Nanobody variants against an actinomycete HNH endonuclease

This site on an HNH endonuclease from Actinomycetes poses a mixed chemical problem. Leucine, valine and phenylalanine side chains lie among asparagines, charged residues and exposed backbone, so a binder must cover the greasy parts without stranding polar groups away from water. All structures and binding outcomes here come from prediction, not measurement.

Target: MPDQMTVGFAWKDGELDRRMVVRCALARVCGVCGESLGRPIVFVGDADELARNAFHLPPLHATCASAIAGPDQFVVRTGGFEFVRPSRDDPDPQPRFEPNSLI

Starting nanobody: EVQLVESGGGLVKPGGSLRLSCAASGFTLGEEHMFWFRQAPGKEREFVSAISTDGSTYYADSVKGRFTISRDNAKNSLYLQMNSLRAEDTAVYYCVTRIREGREVDEYWGQGTLVTVSS

This is the structural model for those sequences.
């Protein structure tokens, strides 16, 4: 019985579902609750993701981000983002989000 | 007070080169993650390049092999060497830093410098 689920809309069986992450990007909905994003849009990531400006978690509401952010993760508030699908030769084969705006 | 001031933008023909500079004050540039972003007319801002505190560099696919990010910690300055310029590189280029404040990240942007690539 896999009851280790930690988050919602974009997760299946405790893991991010790539198709749902893409849906969050295209439909502009929160990865936790599935509802429309407003401002600020929030990204949660580790130190490497912050340094690269490349977040693998989907965009979130501020309150939803607060609910899931771990102690080793950083919270970035933004007015917008680019969604990037990796090319064939990309060393990071997962789709990613690049925050790009002040609030 | 954190400030970022870009310079080095201008008009250049396709295939040409420019070097952008960003003078930082109010913080130690070598201790923070540094970024270049750009915004072309009528388009959303996009990530161009990053240099992390350990010196690792990252580039958007559209500029890899043509642009090089670097820094000079003694001058507290960030640079972007742009080679083989194309019309689609025309944009306002912004120097950006993200400074950690506990769990929150504070973001600072320069005013930008205009690069125009035109024949």
């Amino acid at each position: 019985m896999p009851d280790q689920m930690t988050v919602g809309f974009a997760w299946k069986d405790g893991e991010l579902d790539r198709r749902m992450v893409v849906r969050c990007a295209l439909a502009r909905v929160c990865g936790v609750c599935g509802e429309s994003l407003g401002r600020p849009i929030v990204f949660v990531g580790d130190a490497d993701e912050l340094a690269r400006n490349a977040f693998h978690l989907p965009p979130l509401h501020a309150t939803c981000a607060s609910a899931i952010a771990g102690p080793d993760q950083f919270v970035v508030r933004t007015g917008g983002f680019e969604f990037v699908r990796p090319s064939r030769d990309d060393p990071d084969p997962q789709p990613r989000f690049e925050p790009n705006s002040l609030i | 007070e954190v400030q970022l001031v870009e310079s080095g933008g201008g008009l250049v023909k396709p295939g040409g080169s420019l070097r952008l500079s960003c003078a930082a004050s109010g913080f130690t540039l070598g201790e923070e993650h540094m970024f270049w972003f750009r915004q072309a007319p009528g388009k959303e801002r996009e990530f161009v390049s990053a240099i992390s505190t350990d010196g690792s560099t990252y580039y958007a696919d559209s500029v890899k092999g043509r642009f090089t990010i670097s820094r000079d910690n003694a001058k507290n300055s960030l640079y972007l060497q742009m080679n083989s310029l194309r019309a689609e590189d025309t944009a306002v280029y912004y120097c950006v830093t993200r400074i950690r404040e506990g769990r929150e990240v504070d973001e600072y942007w320069g005013q930008g410098t205009l690069v125009t690539v035109s024949s």

Numbering is sequential along each chain, not by an antibody scheme. The starting nanobody, our current lead, sets CDR1 against the target's helical L50 and A51, and CDR3 along its F74 to R77 strand.

1. Computed for R98->Y: much weaker binding to the target. In the current lead, R98 of CDR3 hydrogen-bonds to target N53. Tyrosine can also donate a hydrogen bond, but its rigid ring may fit poorly where arginine can bend. No reliable pose emerges.

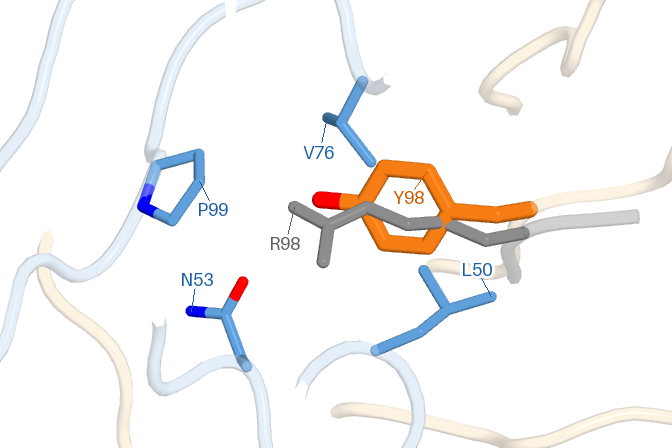
R98->Y overlaid on the lead's pose, with the old side chain gray, the new one orange, and target L50, N53, V76 and P99 blue. Only one of the repeated predictions is pictured each time, with dashes for its possible hydrogen bonds; the text follows the consensus of the predictions, so the two can differ.

2. Variant A50->M/R98->D behaves in prediction as a badly compromised binder, with no settled pose. CDR2's A50 only grazes target A51, and methionine adds bulk there, while aspartate reverses the charge at 98 and probably falls short of target N53. Either swap could be responsible.

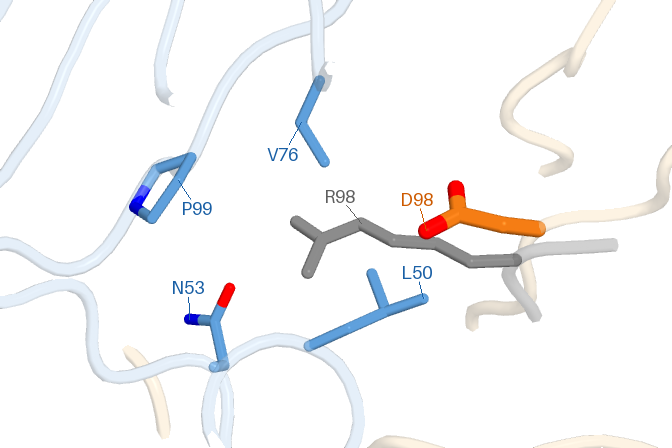
R98->D overlaid on the lead's pose, near target L50 and N53.

3. Scoring of R98->H places its predicted binding far below the current lead. Histidine is polar but shorter than arginine and mostly neutral, so it plausibly cannot keep the bond to target N53. The complex is too uncertain to check.

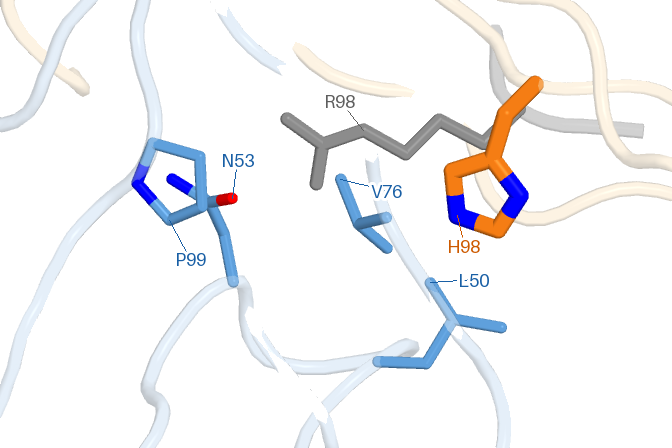
R98->H overlaid on the lead's pose, near target N53 and P99.

4. For E107->L, the predicted verdict is a large loss. CDR3's E107 rests against target L102, so leucine might seem a natural partner, yet the design finds no dependable placement. Perhaps this spot needs a polar tip.

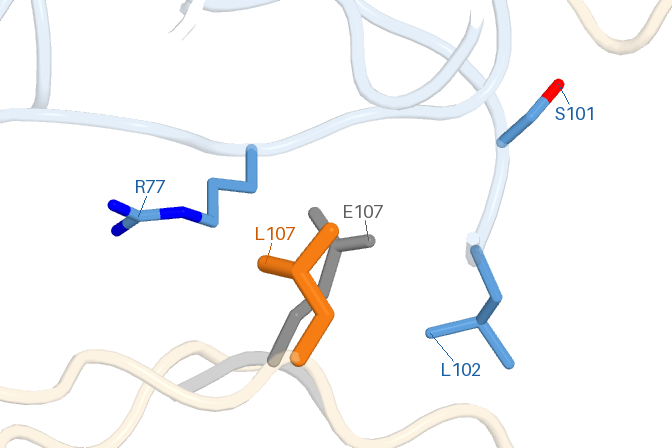
E107->L overlaid on the lead's pose, near target R77, S101 and L102.

5. Computed for R100->W: much weaker binding. R100 of CDR3 lies against target L50 and F74, a reminder that arginine can pack as well as pair with charges. An indole may be too broad here, though no trustworthy structure confirms it.

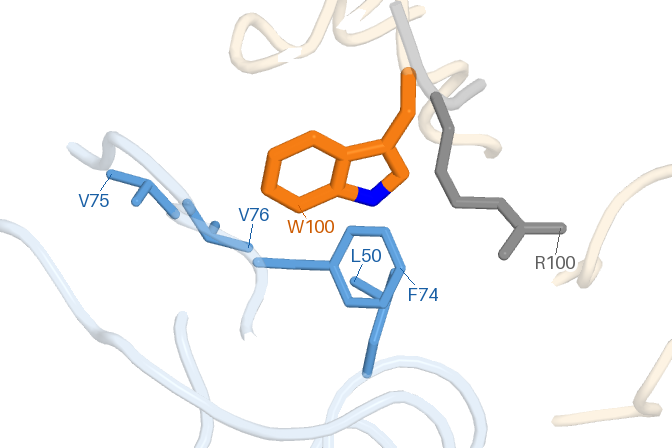
R100->W overlaid on the lead's pose, near target L50 and F74.

6. Variant F35->L is modelled as a compromised binder. The F35 ring in CDR1 covers target A51 and N53. Leucine stays hydrophobic but gives up the flat face, which probably matters; its own contacts remain unresolved.

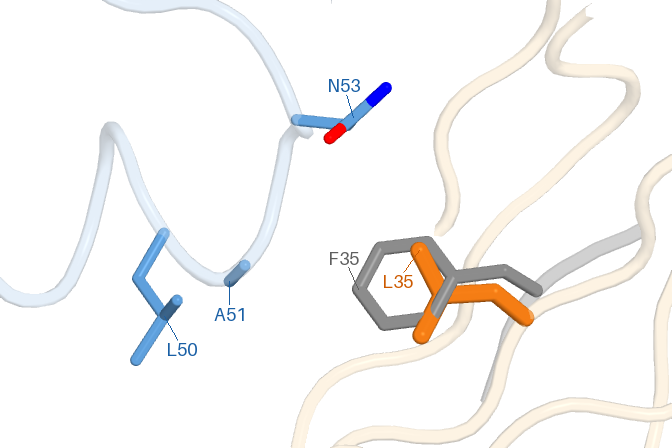
F35->L beside target L50, A51 and N53.

7. Prediction places V105->F far below the current lead, without a credible pose. CDR3's V105 nestles among target L50, F74 and V76. Valine is compact and suits extended backbone, whereas a phenyl ring likely overfills this patch.

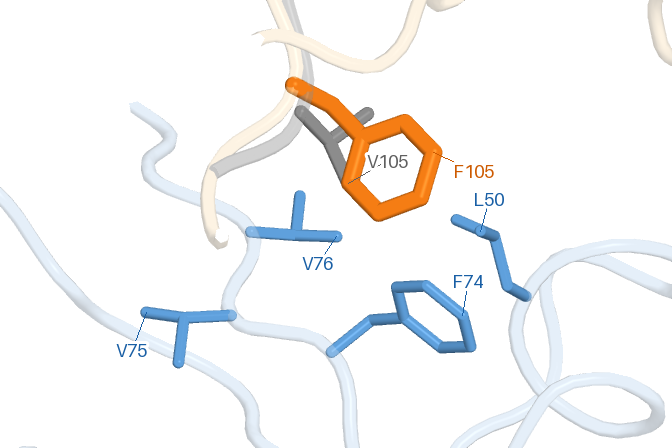
V105->F overlaid on the lead's pose, near target L50, F74 and V76.

8. For F35->R, the computed verdict is a large loss. A flexible cation replaces the ring over target A51 and N53, and the docking becomes uncertain. Burying a charge without a partner is a plausible cost.

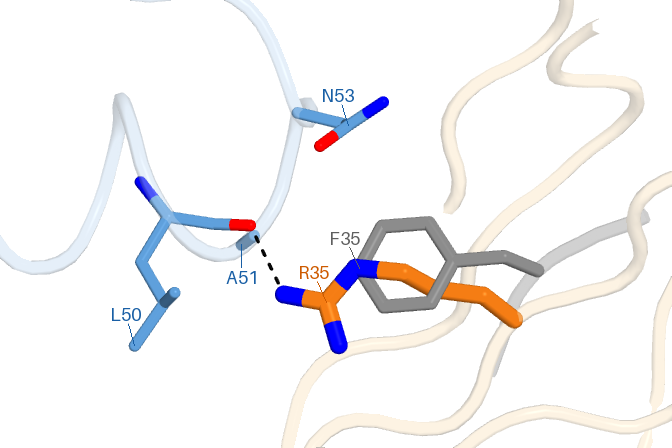
F35->R beside target L50, A51 and N53.

9. Computed for F35->Y/E107->D: tighter binding. Y35 still packs against target N53 and now hydrogen-bonds to the backbone of target L50, while the shorter D107 only brushes target R77 and L102. Binder V105 also gains a main-chain hydrogen bond with target V75. The hydroxyl is a tempting explanation, but neither swap is tested alone. Both carry forward into the current lead.

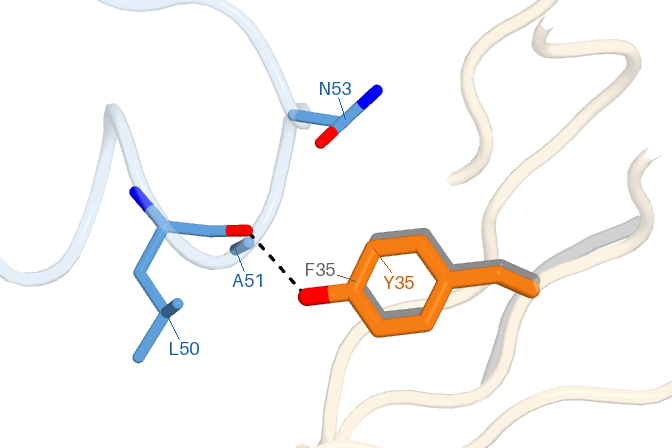
F35->Y beside target L50, A51 and N53.

10. Variant R98->T behaves in prediction as a severely compromised binder and cannot be placed reliably. Threonine offers a hydroxyl, but on a short, branched side chain that presumably cannot reach target N53 as arginine does.

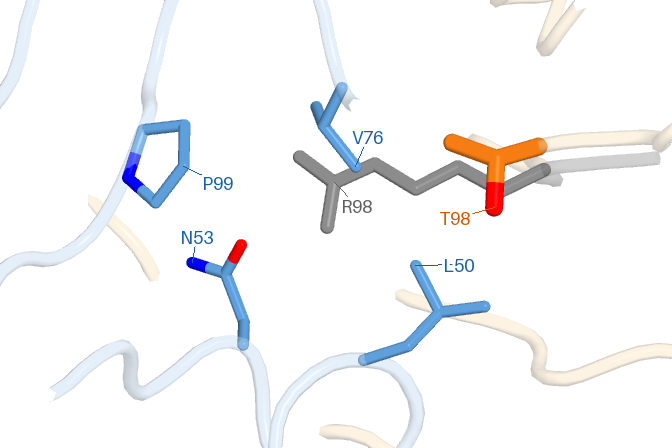
R98->T overlaid on the lead's pose, near target L50 and N53.

11. Scoring of R103->M puts its expected binding far below the current lead. CDR3's R103 contacts target A69 and Q73, hydrogen-bonds to the A69 backbone, and pairs main chain to main chain with target V75. Methionine could in principle keep that pairing, so the missing guanidinium is the likelier problem, although the pose is unresolved.

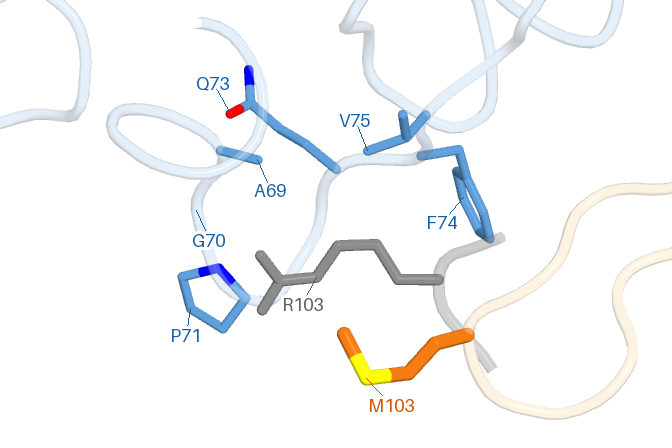
R103->M overlaid on the lead's pose, near target A69, Q73 and V75.

12. For H33->Y, the predicted verdict is a gain, and the swap joins the current lead. This CDR1 position touches target L50 and A51 before and after. Elsewhere, binder Y58 picks up target A51 and binder F47 loses target E98. The larger ring may cover the helix better, but the contacts do not clearly explain the result.

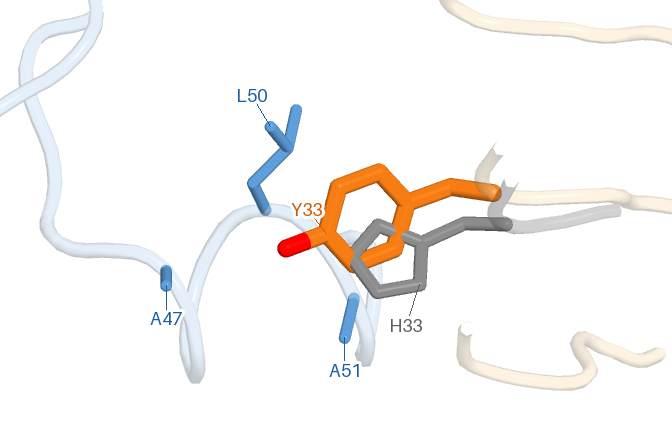
H33->Y beside target A47, L50 and A51.

13. Computed for D107->Q: tighter binding. Where aspartate merely skims target V76, R77 and L102, glutamine hydrogen-bonds to the backbone of target R77 and S101. Its longer reach and neutral amide, able to donate and accept, seem well suited here. Binder R98 also gains a bond to the backbone of target P99. This design becomes the current lead.

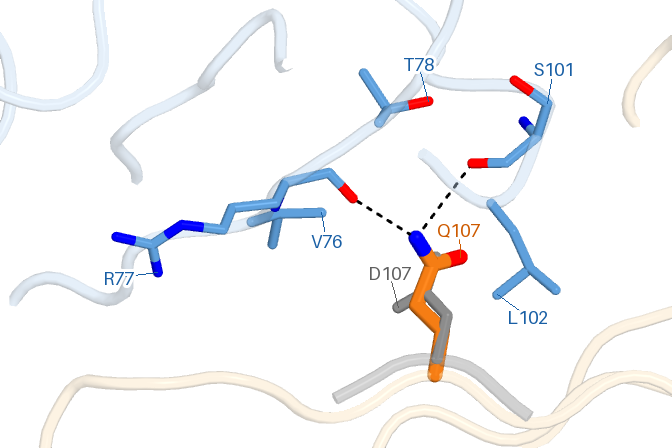
D107->Q beside target R77, S101 and L102.

14. Variant R98->Y, in this new background, is modelled as a heavily compromised binder. Tyrosine keeps the packing against target L50 and the bond to N53, but not the backbone bond to P99. Binder R103 also loses its packing against target V75, while binder Q107 and W109 lose their respective hydrogen bond and packing with target S101. Satisfying N53 alone is apparently not enough.

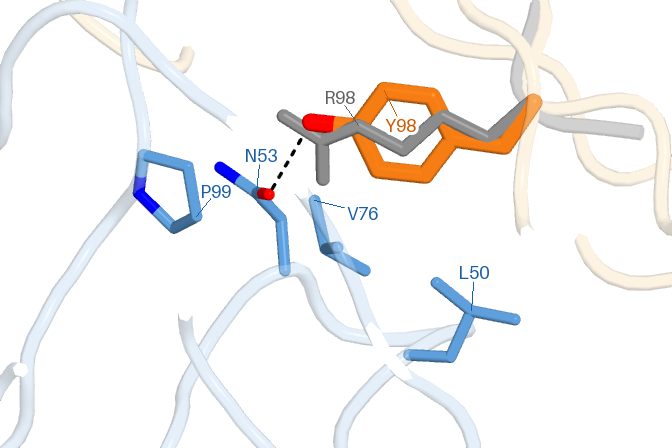
R98->Y beside target L50, N53, V76 and P99.

15. Prediction places Y58->F about level with the current lead, which keeps tyrosine. In CDR2, Y58 leans on target R52; phenylalanine does too, and also touches target A51. The hydroxyl appears dispensable.

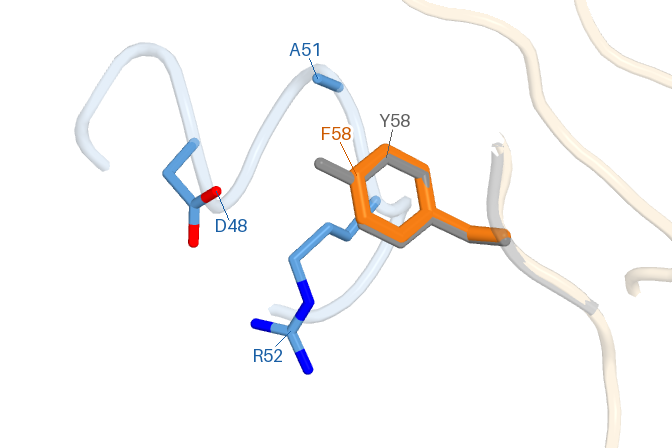
Y58->F beside target D48, A51 and R52.

16. For Y35->D/R103->H, the computed verdict is a large loss, with no convincing complex. Aspartate removes the ring against target N53 and the hydroxyl near the L50 backbone, while histidine shortens a side chain lying across target A69 and V75. Their separate costs cannot be told apart.

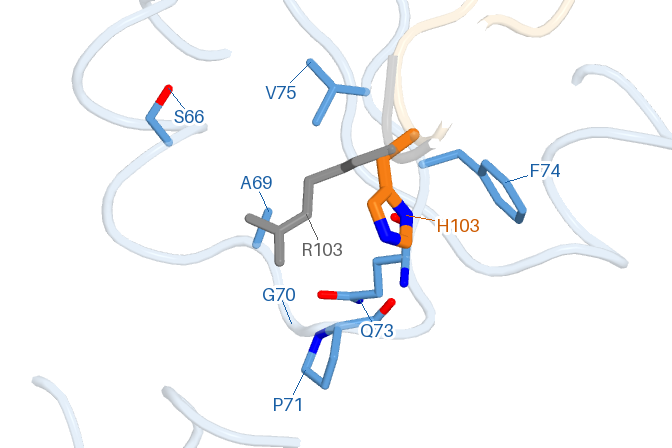
R103->H beside target A69, Q73 and V75.

17. Computed for Y33->F: essentially unaltered binding. Both rings sit against target L50 and A51, suggesting that aromatic surface matters more here than the hydroxyl. The current lead retains Y33.

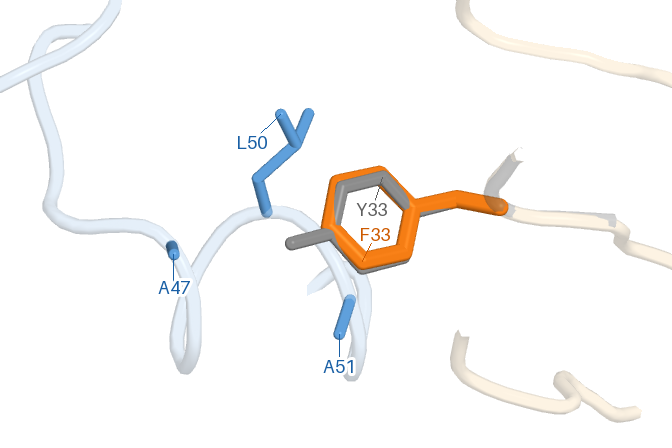
Y33->F beside target A47, L50 and A51.

18. Variant Y33->L/R98->V behaves in prediction as a much poorer binder, with its placement in doubt. Leucine removes the ring over target L50 and A51, and valine's side chain cannot hydrogen-bond to target N53 or P99. Earlier designs cast suspicion on position 98, but this pair does not isolate it.

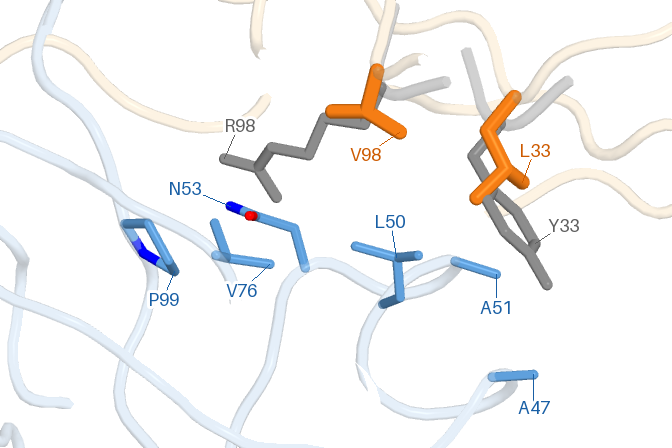
Y33->L/R98->V beside target L50, A51, N53 and P99.

The best design overall is design 13, which carries H33->Y/F35->Y/E107->Q and is predicted to bind far better than the start.

Final sequence: EVQLVESGGGLVKPGGSLRLSCAASGFTLGEEYMYWFRQAPGKEREFVSAISTDGSTYYADSVKGRFTISRDNAKNSLYLQMNSLRAEDTAVYYCVTRIREGREVDQYWGQGTLVTVSS

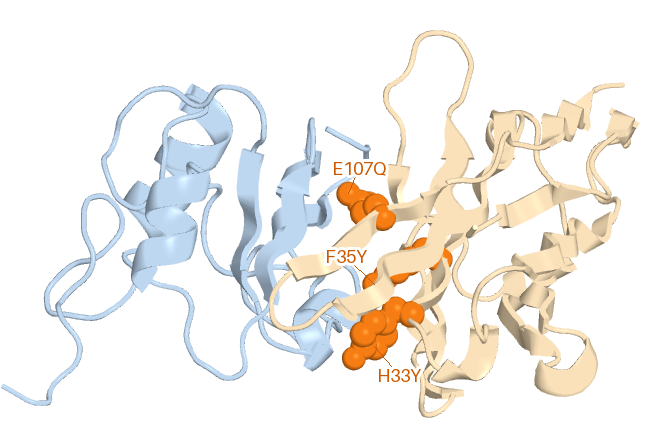
The whole final complex, target pale blue and binder pale orange, with the side chains that differ from the start as orange spheres.

For this target, the predictions favor aromatic rings over its helix: tyrosine or phenylalanine at binder positions 33 and 58, and a ring at 35, where tyrosine can also bond to the backbone. In CDR3 they favor long polar side chains, with R98 bridging target N53 and P99, and Q107 linking the backbone of target R77 and S101. Along the target strand they favor arginine at binder 100 and 103 and a compact valine at 105, the last two pairing their backbones with target V75. Binder E104's salt bridge to target R77 and the framework contacts of F37, R45, F47 and W109 round out the interface, though no swap tests them.

The predictions argue against replacing those CDR3 arginines, forcing large rings into 100 or 105, putting leucine at 107, or trading the ring at 35 for an aliphatic or charged side chain.